Engineer: A histidine sits on a helix of this target, among hydrophobic side chains and near a tyrosine-bearing loop. The target is a nucleotidyltransferase-like protein from Flavobacteriaceae, possibly a single domain.

Target sequence: MLFNNYKAAISILYHLLGANNFAITGSLADYKHLGEDVLINDIDVIIVHEEILERLNPYFKLNKNKEINYPSIPHIKRVYVYNILNIKIEIFLNEKFNEIEKCSFSGLSINFVNIIGRKKELLNFIDLSKKQKDMVRIVKYNKKLKRYNLKK

Starting minibinder, 72 residues: SRERNLRLLRALLQSVVREADRMKPIMGRGEYARFVQNRLDLMGLVGEGLGISTEEVERILAEVVAEAEAAR

Folding the sequences together gives this model.
């Protein structure tokens, strides 16, 4: 079950960014692919054109803008953080969209990172978490990846 | 807060009206009607998520439309 503030935040992003200018990833994509028992915290978003964020700025404060230099994930260039309706919105600037599919979600047609893409992302973040010695994230991401592998 | 949610909704509705005004001369009548309805449905979803009733969303929209017409 998705809370109303999440539905509103997604609708706002859809309106301001445009349907073809972003893709949902992270736990919200896992919620879509694996089921409603997936815990959602942040809304994680991929964009490829940094300039689209000027459409958010009249309405929301940019809380973070940081260059990303992860050796194992070189295609992610920057992360931007907004808060919308008390939800942390993490926006990743990537070189291009990869492994996305358009899905019906909350009455909208929205791009999501597909199952193949999420498995690849989880593998990349497991590797990063090992380098960072973050055992909590290693366990969490491996559990998620196991669920995806059982799904086929 | 409710007050902040109402200000946000009003700003987003103003954005919709401006977009609709830009698109009106370049769309056919049926296309324009569907475009506007789609945007209003989207603002209904936003209102629902903000805890703002359909009646209040419609009242704010009417105010925004009237302001835009007066400014023309």
């Amino acid at each position: 079950m998705l809370f109303n503030n999440y539905k509103a935040a997604i609708s706002i992003l859809y309106h301001l960014l445009g349907a073809n200018n972003f893709a949902i990833t992270g736990s919200l994509a896992d919620y879509k692919h694996l089921g409603e028992d997936v815990l959602i915290n942040d809304i994680d978003v991929i964009i490829v054109h940094e300039e689209i964020l000027e459409r958010l700025n009249p309405y929301f404060k940019l809380n973070k803008n940081k260059e990303i230099n992860y050796p194992s994930i070189p295609h992610i260039k920057r992360v931007y953080v907004y808060n919308i309706l008390n939800i942390k919105i993490e926006i990743f600037l990537n070189e291009k969209f990869n492994e996305i599919e358009k899905c019906s979600f909350s009455g909208l047609s929205i791009n999501f990172v597909n199952i193949i893409g999420r498995k690849k992302e989880l593998l990349n973040f497991i590797d990063l978490s090992k380098k960072q010695k973050d055992m909590v994230r290693i366990v969490k991401y491996n559990k998620k990846l196991k669920r995806y592998n059982l799904k086929k | 807060s409710r007050e902040r949610n109402l200000r946000l909704l009003r700003a987003l509705l103003q954005s919709v009206v401006r977009e609709a005004d830009r698109m009106k001369p370049i769309m056919g009548r049926g296309e324009y009607a569907r475009f506007v309805q789609n945007r209003l449905d989207l603002m209904g979803l936003v209102g629902e998520g903000l805890g703002i009733s359909t009646e209040e969303v419609e009242r704010i929209l009417a105010e925004v439309v009237a302001e835009a017409e007066a400014a023309r």

How does the binder meet that site?

Analyst: Its first helix lies against target Ile12, His15, Leu16, Tyr59 and Phe60, while its second covers target Ser11 to His15 and reaches Leu85 and Leu108. Every structure and outcome here is computed, and none is measured.

Engineer: The first mutation to the binder is Leu12→Pro. The leucine rests against target Ile12, Leu16 and Tyr59. Does that favour binding?

Analyst: It strongly disfavours predicted binding, and no reliable pose emerges. Proline probably distorts the first helix while removing a central hydrophobic contact.

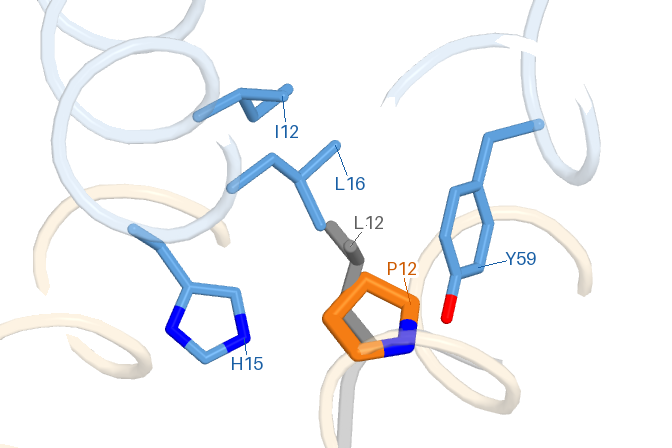
Leu12→Pro overlaid on the earlier pose near target Ile12, His15, Leu16 and Tyr59, with the old side chain gray, the new one orange and target residues blue. Dashes in these pictures mark polar contacts in a single prediction; the text follows the consensus of the predictions, so the two can differ.

Engineer: Is Arg18→Lys harmful or helpful? The arginine only grazes target Tyr59.

Analyst: Roughly neutral in the prediction, so the starting design stays. Lysine makes no lasting contact, and there was probably little to lose.

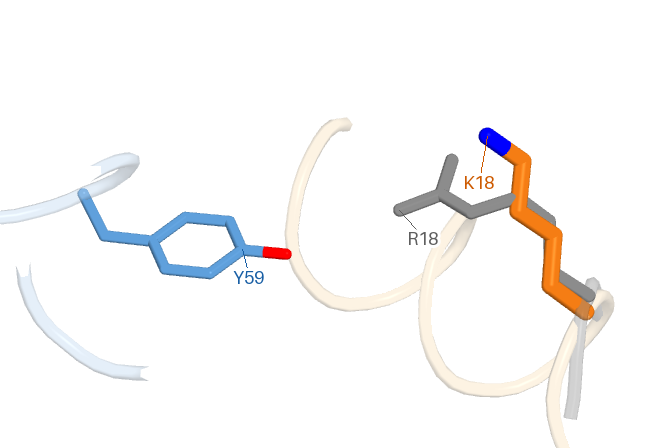
Arg18→Lys beside target Tyr59.

Engineer: Take Ala11→Arg + Leu42→Phe. The alanine touches target Tyr59, and the leucine meets target Ser11, Tyr14, His15 and Leu108. Does binding drop?

Analyst: Yes, predicted binding drops. Arginine keeps the Tyr59 contact and hydrogen-bonds to the backbone of target Pro58, but phenylalanine retains only Tyr14 and Leu108. The rigid ring may fit less well, though either mutation could be responsible.

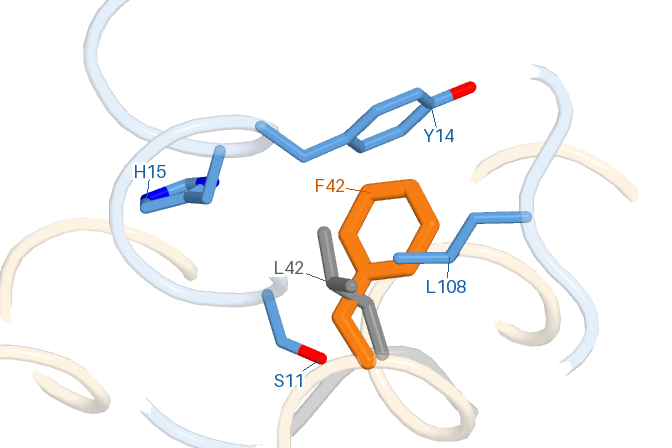
Leu42→Phe with target Ser11, Tyr14, His15 and Leu108.

Engineer: What does Leu12→Glu + Leu42→Met do? Those are the same leucines, against target Ile12, Leu16 and Tyr59, and against Ser11, Tyr14, His15 and Leu108.

Analyst: It severely impairs modelled binding and leaves the placement uncertain. A charge in the hydrophobic patch is the likelier cause, but this step cannot clear the methionine.

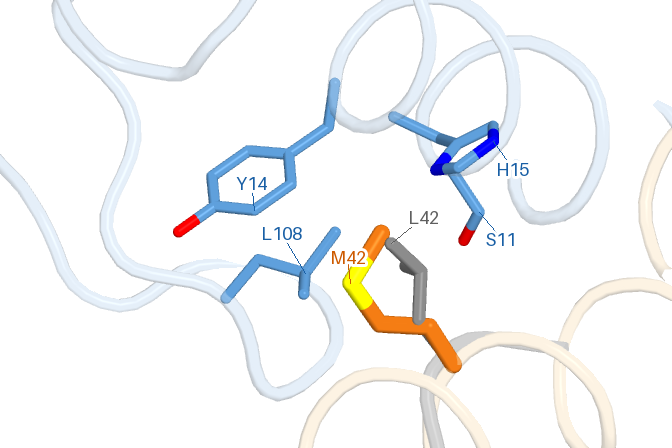
Leu42→Met overlaid on the earlier pose, with target Ser11, Tyr14, His15 and Leu108.

Engineer: Binder Glu48 brushes target Asn4. Does Glu48→Asp favour binding?

Analyst: It disfavours predicted binding. Aspartate brushes Asn4 too, so the contacts don't explain it. Its lower preference for helices might.

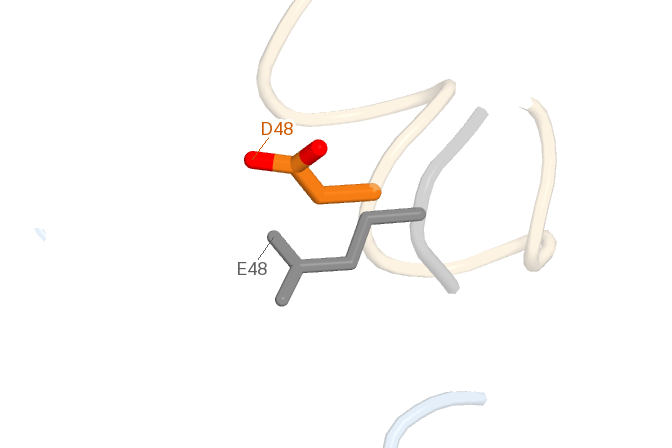
Glu48→Asp, with no target residue close enough to draw.

Engineer: Binder Leu50 leans on target Leu85. Is Leu50→Lys helpful or harmful?

Analyst: Very harmful, by the prediction, with no dependable pose. Replacing a leucine-to-leucine contact with a charge probably loosens this end of the second helix.

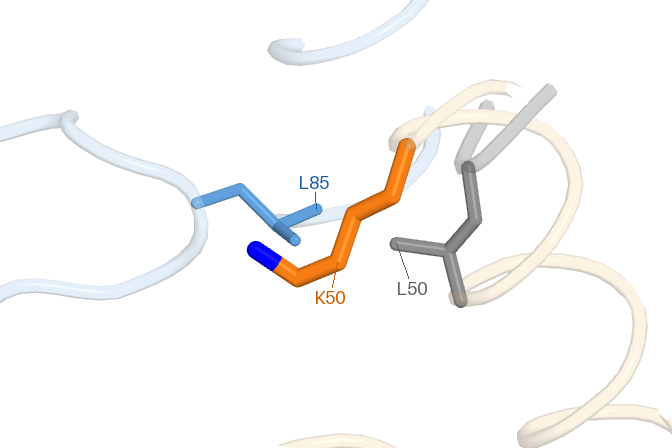
Leu50→Lys beside target Leu85.

Engineer: Next is Val46→Ile, where valine sits against target Ser11 and Ile12. Does binding drop?

Analyst: No, predicted binding climbs, and this becomes the best design so far. Isoleucine touches the same residues, and its extra carbon may fill the space better. The gain comes even though binder Leu12 loses target Ile12 and binder Ser15 loses its hydrogen bond to target His15.

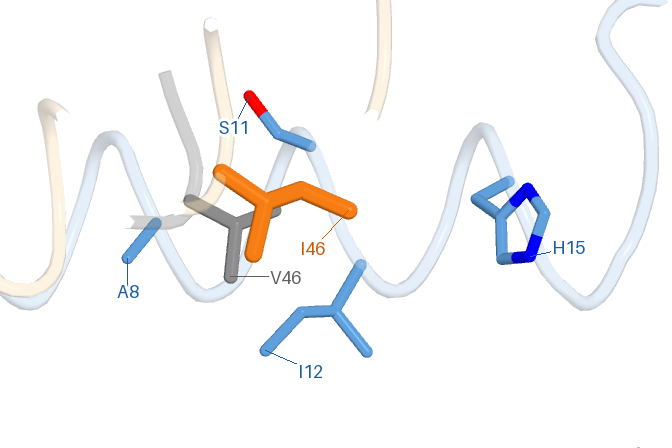
Val46→Ile with target Ala8, Ser11, Ile12 and His15.

Engineer: With Ile46 carried forward, binder Leu12 contacts target Leu16 and Tyr59. What does Leu12→Lys do?

Analyst: It sharply impairs computed binding, and the binder finds no convincing position. As with glutamate, a charged group seems ill suited to this greasy patch.

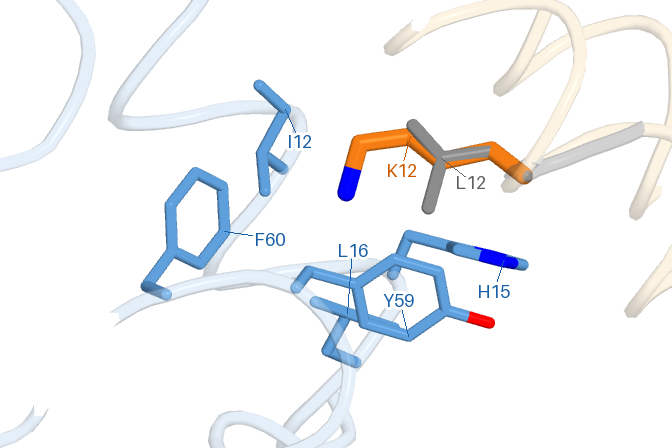
Leu12→Lys overlaid on the earlier pose, with target Ile12, His15, Leu16, Tyr59 and Phe60.

Engineer: Does Leu45→Ile favour binding? The leucine lies against target Leu108.

Analyst: Predicted binding hardly moves, so leucine stays. Isoleucine only skims target Lys7, Ala8, Ser11 and Ser106, while binder Ser15 regains its bond to target His15. The exact shape at position 45 seems to matter little.

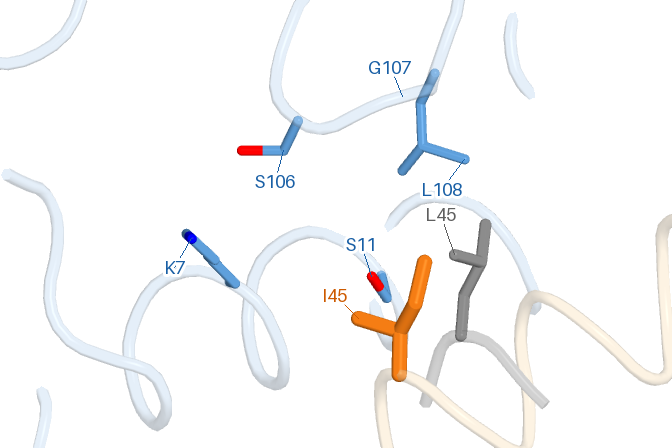
Leu45→Ile with target Lys7, Ser11, Ser106, Gly107 and Leu108.

Engineer: Consider Ser1→Asp + Ser15→His. In the best design so far, Ser1 has no stable target contact and Ser15 hydrogen-bonds to target Tyr59. Harmful or helpful?

Analyst: The pair is predicted to be very harmful. Asp1 stays clear of the target, and the new histidine trades the hydrogen bond for contact with target His15. That trade could be costly, but the two mutations can't be separated here.

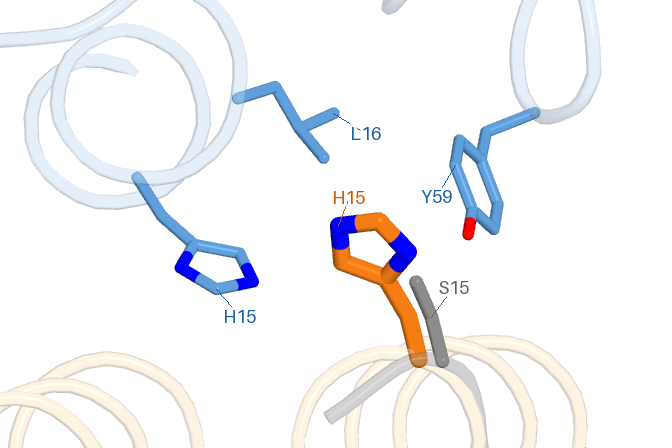
Ser15→His with target His15, Leu16 and Tyr59.

Engineer: Binder Leu8 nestles against target Tyr59 and Phe60. Does binding drop with Leu8→Trp?

Analyst: Yes, modelled binding falls steeply, and no trustworthy pose remains. Tryptophan is probably too bulky for the space beside those rings.

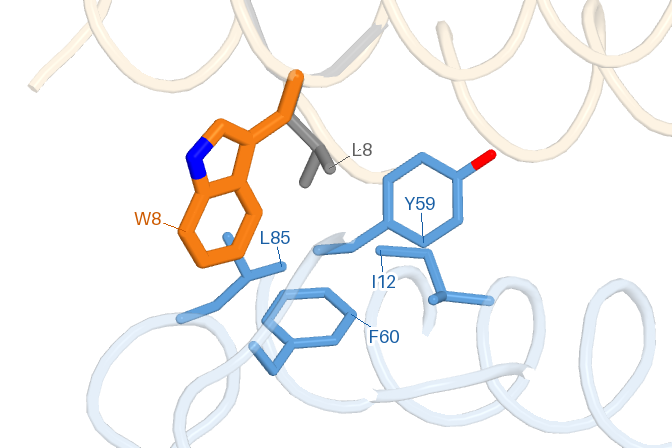
Leu8→Trp overlaid on the earlier pose, with target Ile12, Tyr59, Phe60 and Leu85.

Engineer: What does Arg4→Leu do? The arginine just reaches target Asn86.

Analyst: It leaves predicted binding essentially unchanged and isn't kept. Leucine has no steady partner, so the position seems peripheral in this pose.

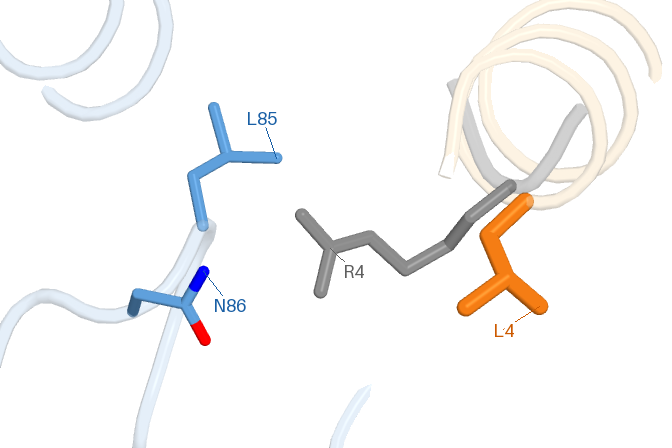
Arg4→Leu near target Leu85 and Asn86.

Engineer: And Arg4→Ile + Ala11→Met, replacing that light touch on target Asn86 and the alanine against target Tyr59? Does it favour binding?

Analyst: It has little predicted effect either way, and neither mutation is kept. Isoleucine makes no regular contact, methionine still meets Tyr59, and binder Leu12 regains target Ile12. Position 11 apparently has room for a longer side chain.

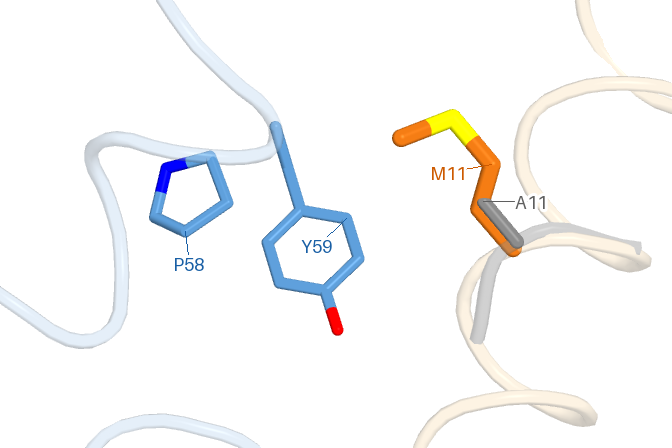
Ala11→Met with target Pro58 and Tyr59.

Engineer: Is Leu12→Phe + Arg39→Thr helpful or harmful? The leucine contacts target Leu16 and Tyr59, and the arginine grazes target His15.

Analyst: Markedly harmful in the model. The binder takes a different pose, with phenylalanine against target Phe60 and threonine faintly touching Tyr59. The larger ring may not fit leucine's place, although losing the arginine could contribute.

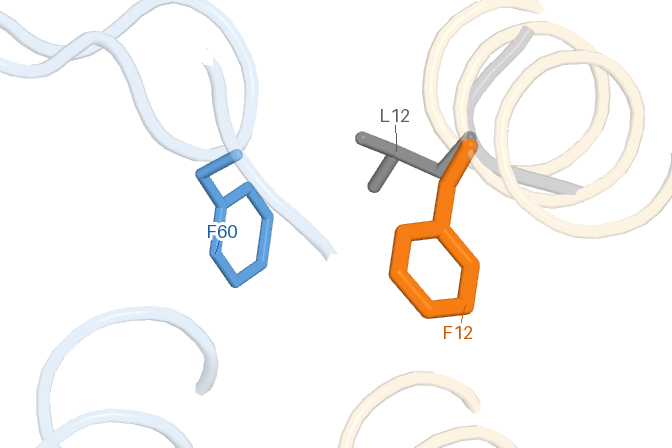
Leu12→Phe with target Phe60, the old binder overlaid on the new pose.

Engineer: Binder Lys24 has no lasting contact with the target. Does binding drop with Lys24→Arg?

Analyst: Yes, it is predicted to drop. Arginine makes no steady contact either, so the interface offers no explanation.

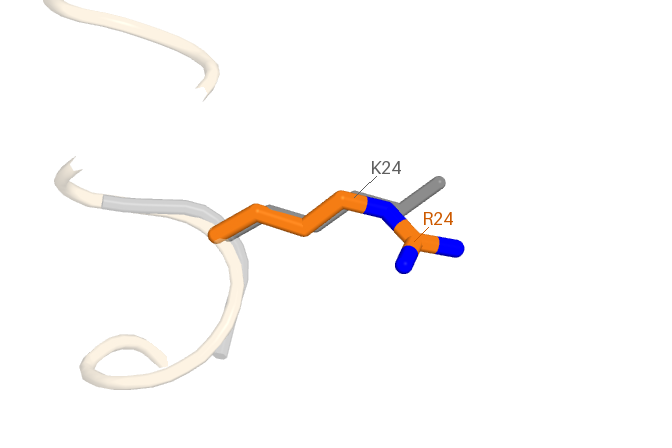
Lys24→Arg, with no target residue near enough to show.

Engineer: What does Ser15→Asp + Ile46→Val do? The serine bonds to target Tyr59, and the isoleucine meets target Ser11 and Ile12.

Analyst: It greatly impairs predicted binding. Yet aspartate hydrogen-bonds to target His15 and forms a salt bridge with target Arg55, valine keeps the same neighbours, and binder Leu12 regains target Ile12. Returning to valine undoes an earlier gain, and aspartate may lose more by shedding water than its new bonds repay.

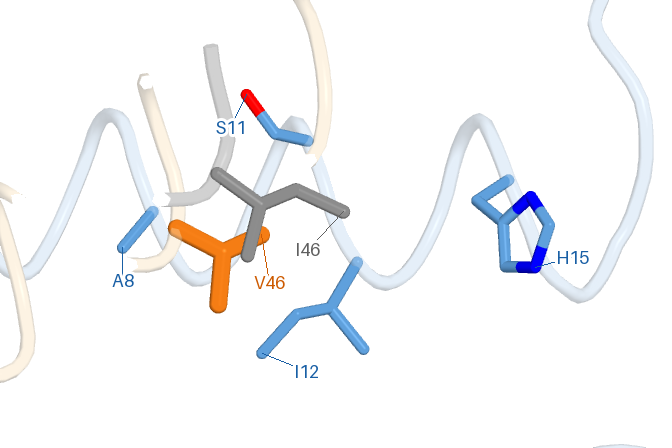
Ile46→Val with target Ala8, Ser11, Ile12 and His15.

Engineer: Does Leu42→Tyr + Leu50→Asp favour binding? Leu42 now touches target Tyr14, His15 and Leu108, and Leu50 touches target Ala8 and Leu85.

Analyst: It heavily disfavours computed binding, leaving the pose unresolved. A charge at position 50 would fit the lysine result, but the bulkier tyrosine may also interfere.

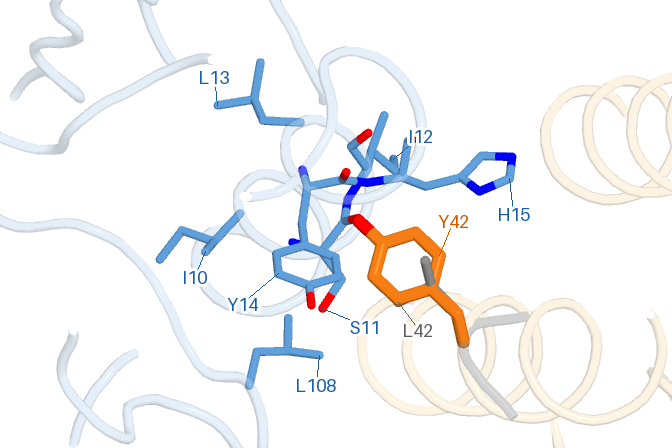
Leu42→Tyr overlaid on the earlier pose, with target Ile10 through His15 and Leu108.

Engineer: Is Leu9→Met + Ser15→His harmful or helpful? Leu9 has no consistent target contact, and Ser15 bonds to target Tyr59.

Analyst: Very helpful in the prediction, making this the best design so far. Methionine has no steady target partner, histidine lies against target His15, and the pose shifts. Binder Arg4 gains target Tyr59, Leu8 gains target Leu16, and Leu12 regains target Ile12. Meanwhile, binder Ala11 and Leu12 leave Tyr59, and Leu42 leaves target Tyr14.

The same histidine fared badly alongside Asp1, so it can't take the credit alone. Methionine may adjust the binder's own packing and let the first helix sit more snugly.

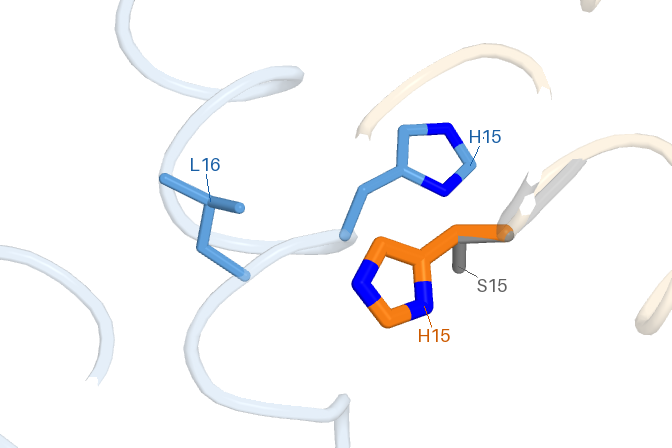
Ser15→His with target His15 and Leu16, the old binder overlaid on the new pose.

Engineer: From there, take Arg7→Phe + His15→Gln. The arginine skims target Pro58 and Tyr59, and the histidine rests on target His15. Does binding drop?

Analyst: Yes, predicted binding drops a long way. Phenylalanine finds no stable contact, glutamine hydrogen-bonds to target His15, and the pose shifts again. Binder Ala11 and Leu12 return to target Tyr59, and Leu42 to target Tyr14. Binder Arg4 loses Tyr59, Leu8 loses target Leu16, and Glu19 loses a hydrogen bond to Tyr14. The histidine ring may help hold the shifted pose, though Arg7 could matter too.

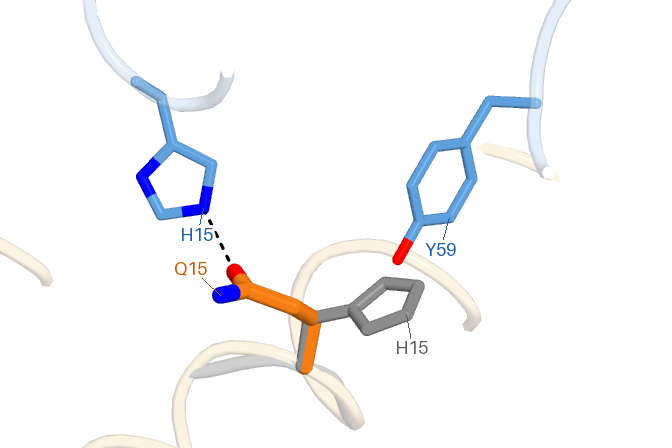
His15→Gln with target His15 and Tyr59, the old binder overlaid on the new pose.

Engineer: Which design comes out best overall?

Analyst: The one carrying Leu9→Met + Ser15→His + Val46→Ile. It is predicted to bind far better than the start, with a confidently modelled interface.

Final sequence: SRERNLRLMRALLQHVVREADRMKPIMGRGEYARFVQNRLDLMGLIGEGLGISTEEVERILAEVVAEAEAAR

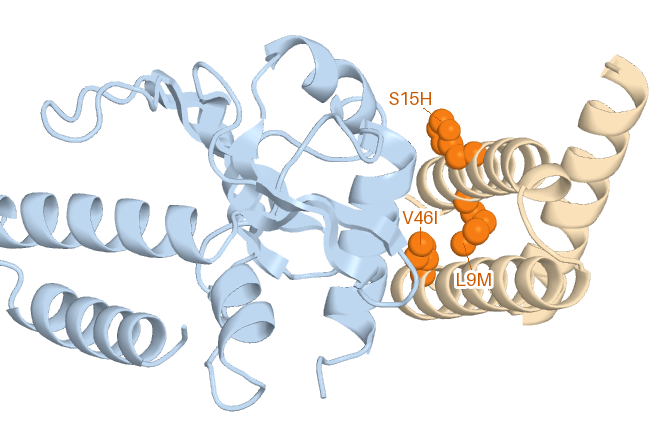
The whole final complex, target pale blue and binder pale orange, with side chains that differ from the start as orange spheres.

Engineer: So what does this target want from a binder?

Analyst: The predictions favour a hydrophobic centre of medium-sized aliphatic side chains. On the first helix, binder Leu8 meets target Leu16, Tyr59 and Phe60, and Leu12 meets target Ile12 and Leu16. On the second, Leu42 covers target Ser11 and Leu108, Ile46 fits target Ala8 and Ile12, and Leu50 meets target Leu85. Isoleucine is preferred to valine at 46, and histidine at 15 is favoured against target His15 when paired with Met9.

Around that centre, binder Glu19 hydrogen-bonds to target Tyr14, and Asn38 and Arg39 bond to the backbone of target Ser106 and Gly107, though no step isolates their value. Binder positions 4, 11, 18 and 45 tolerated some change in the earlier pose.

The predictions argue against proline at 12, charges at 12 or 50, and tryptophan at 8. Aromatic rings at 12 or 42 also look doubtful, though they appear only in paired mutations. Extra hydrogen bonds don't guarantee better predicted binding, so preserve the close hydrophobic fit first.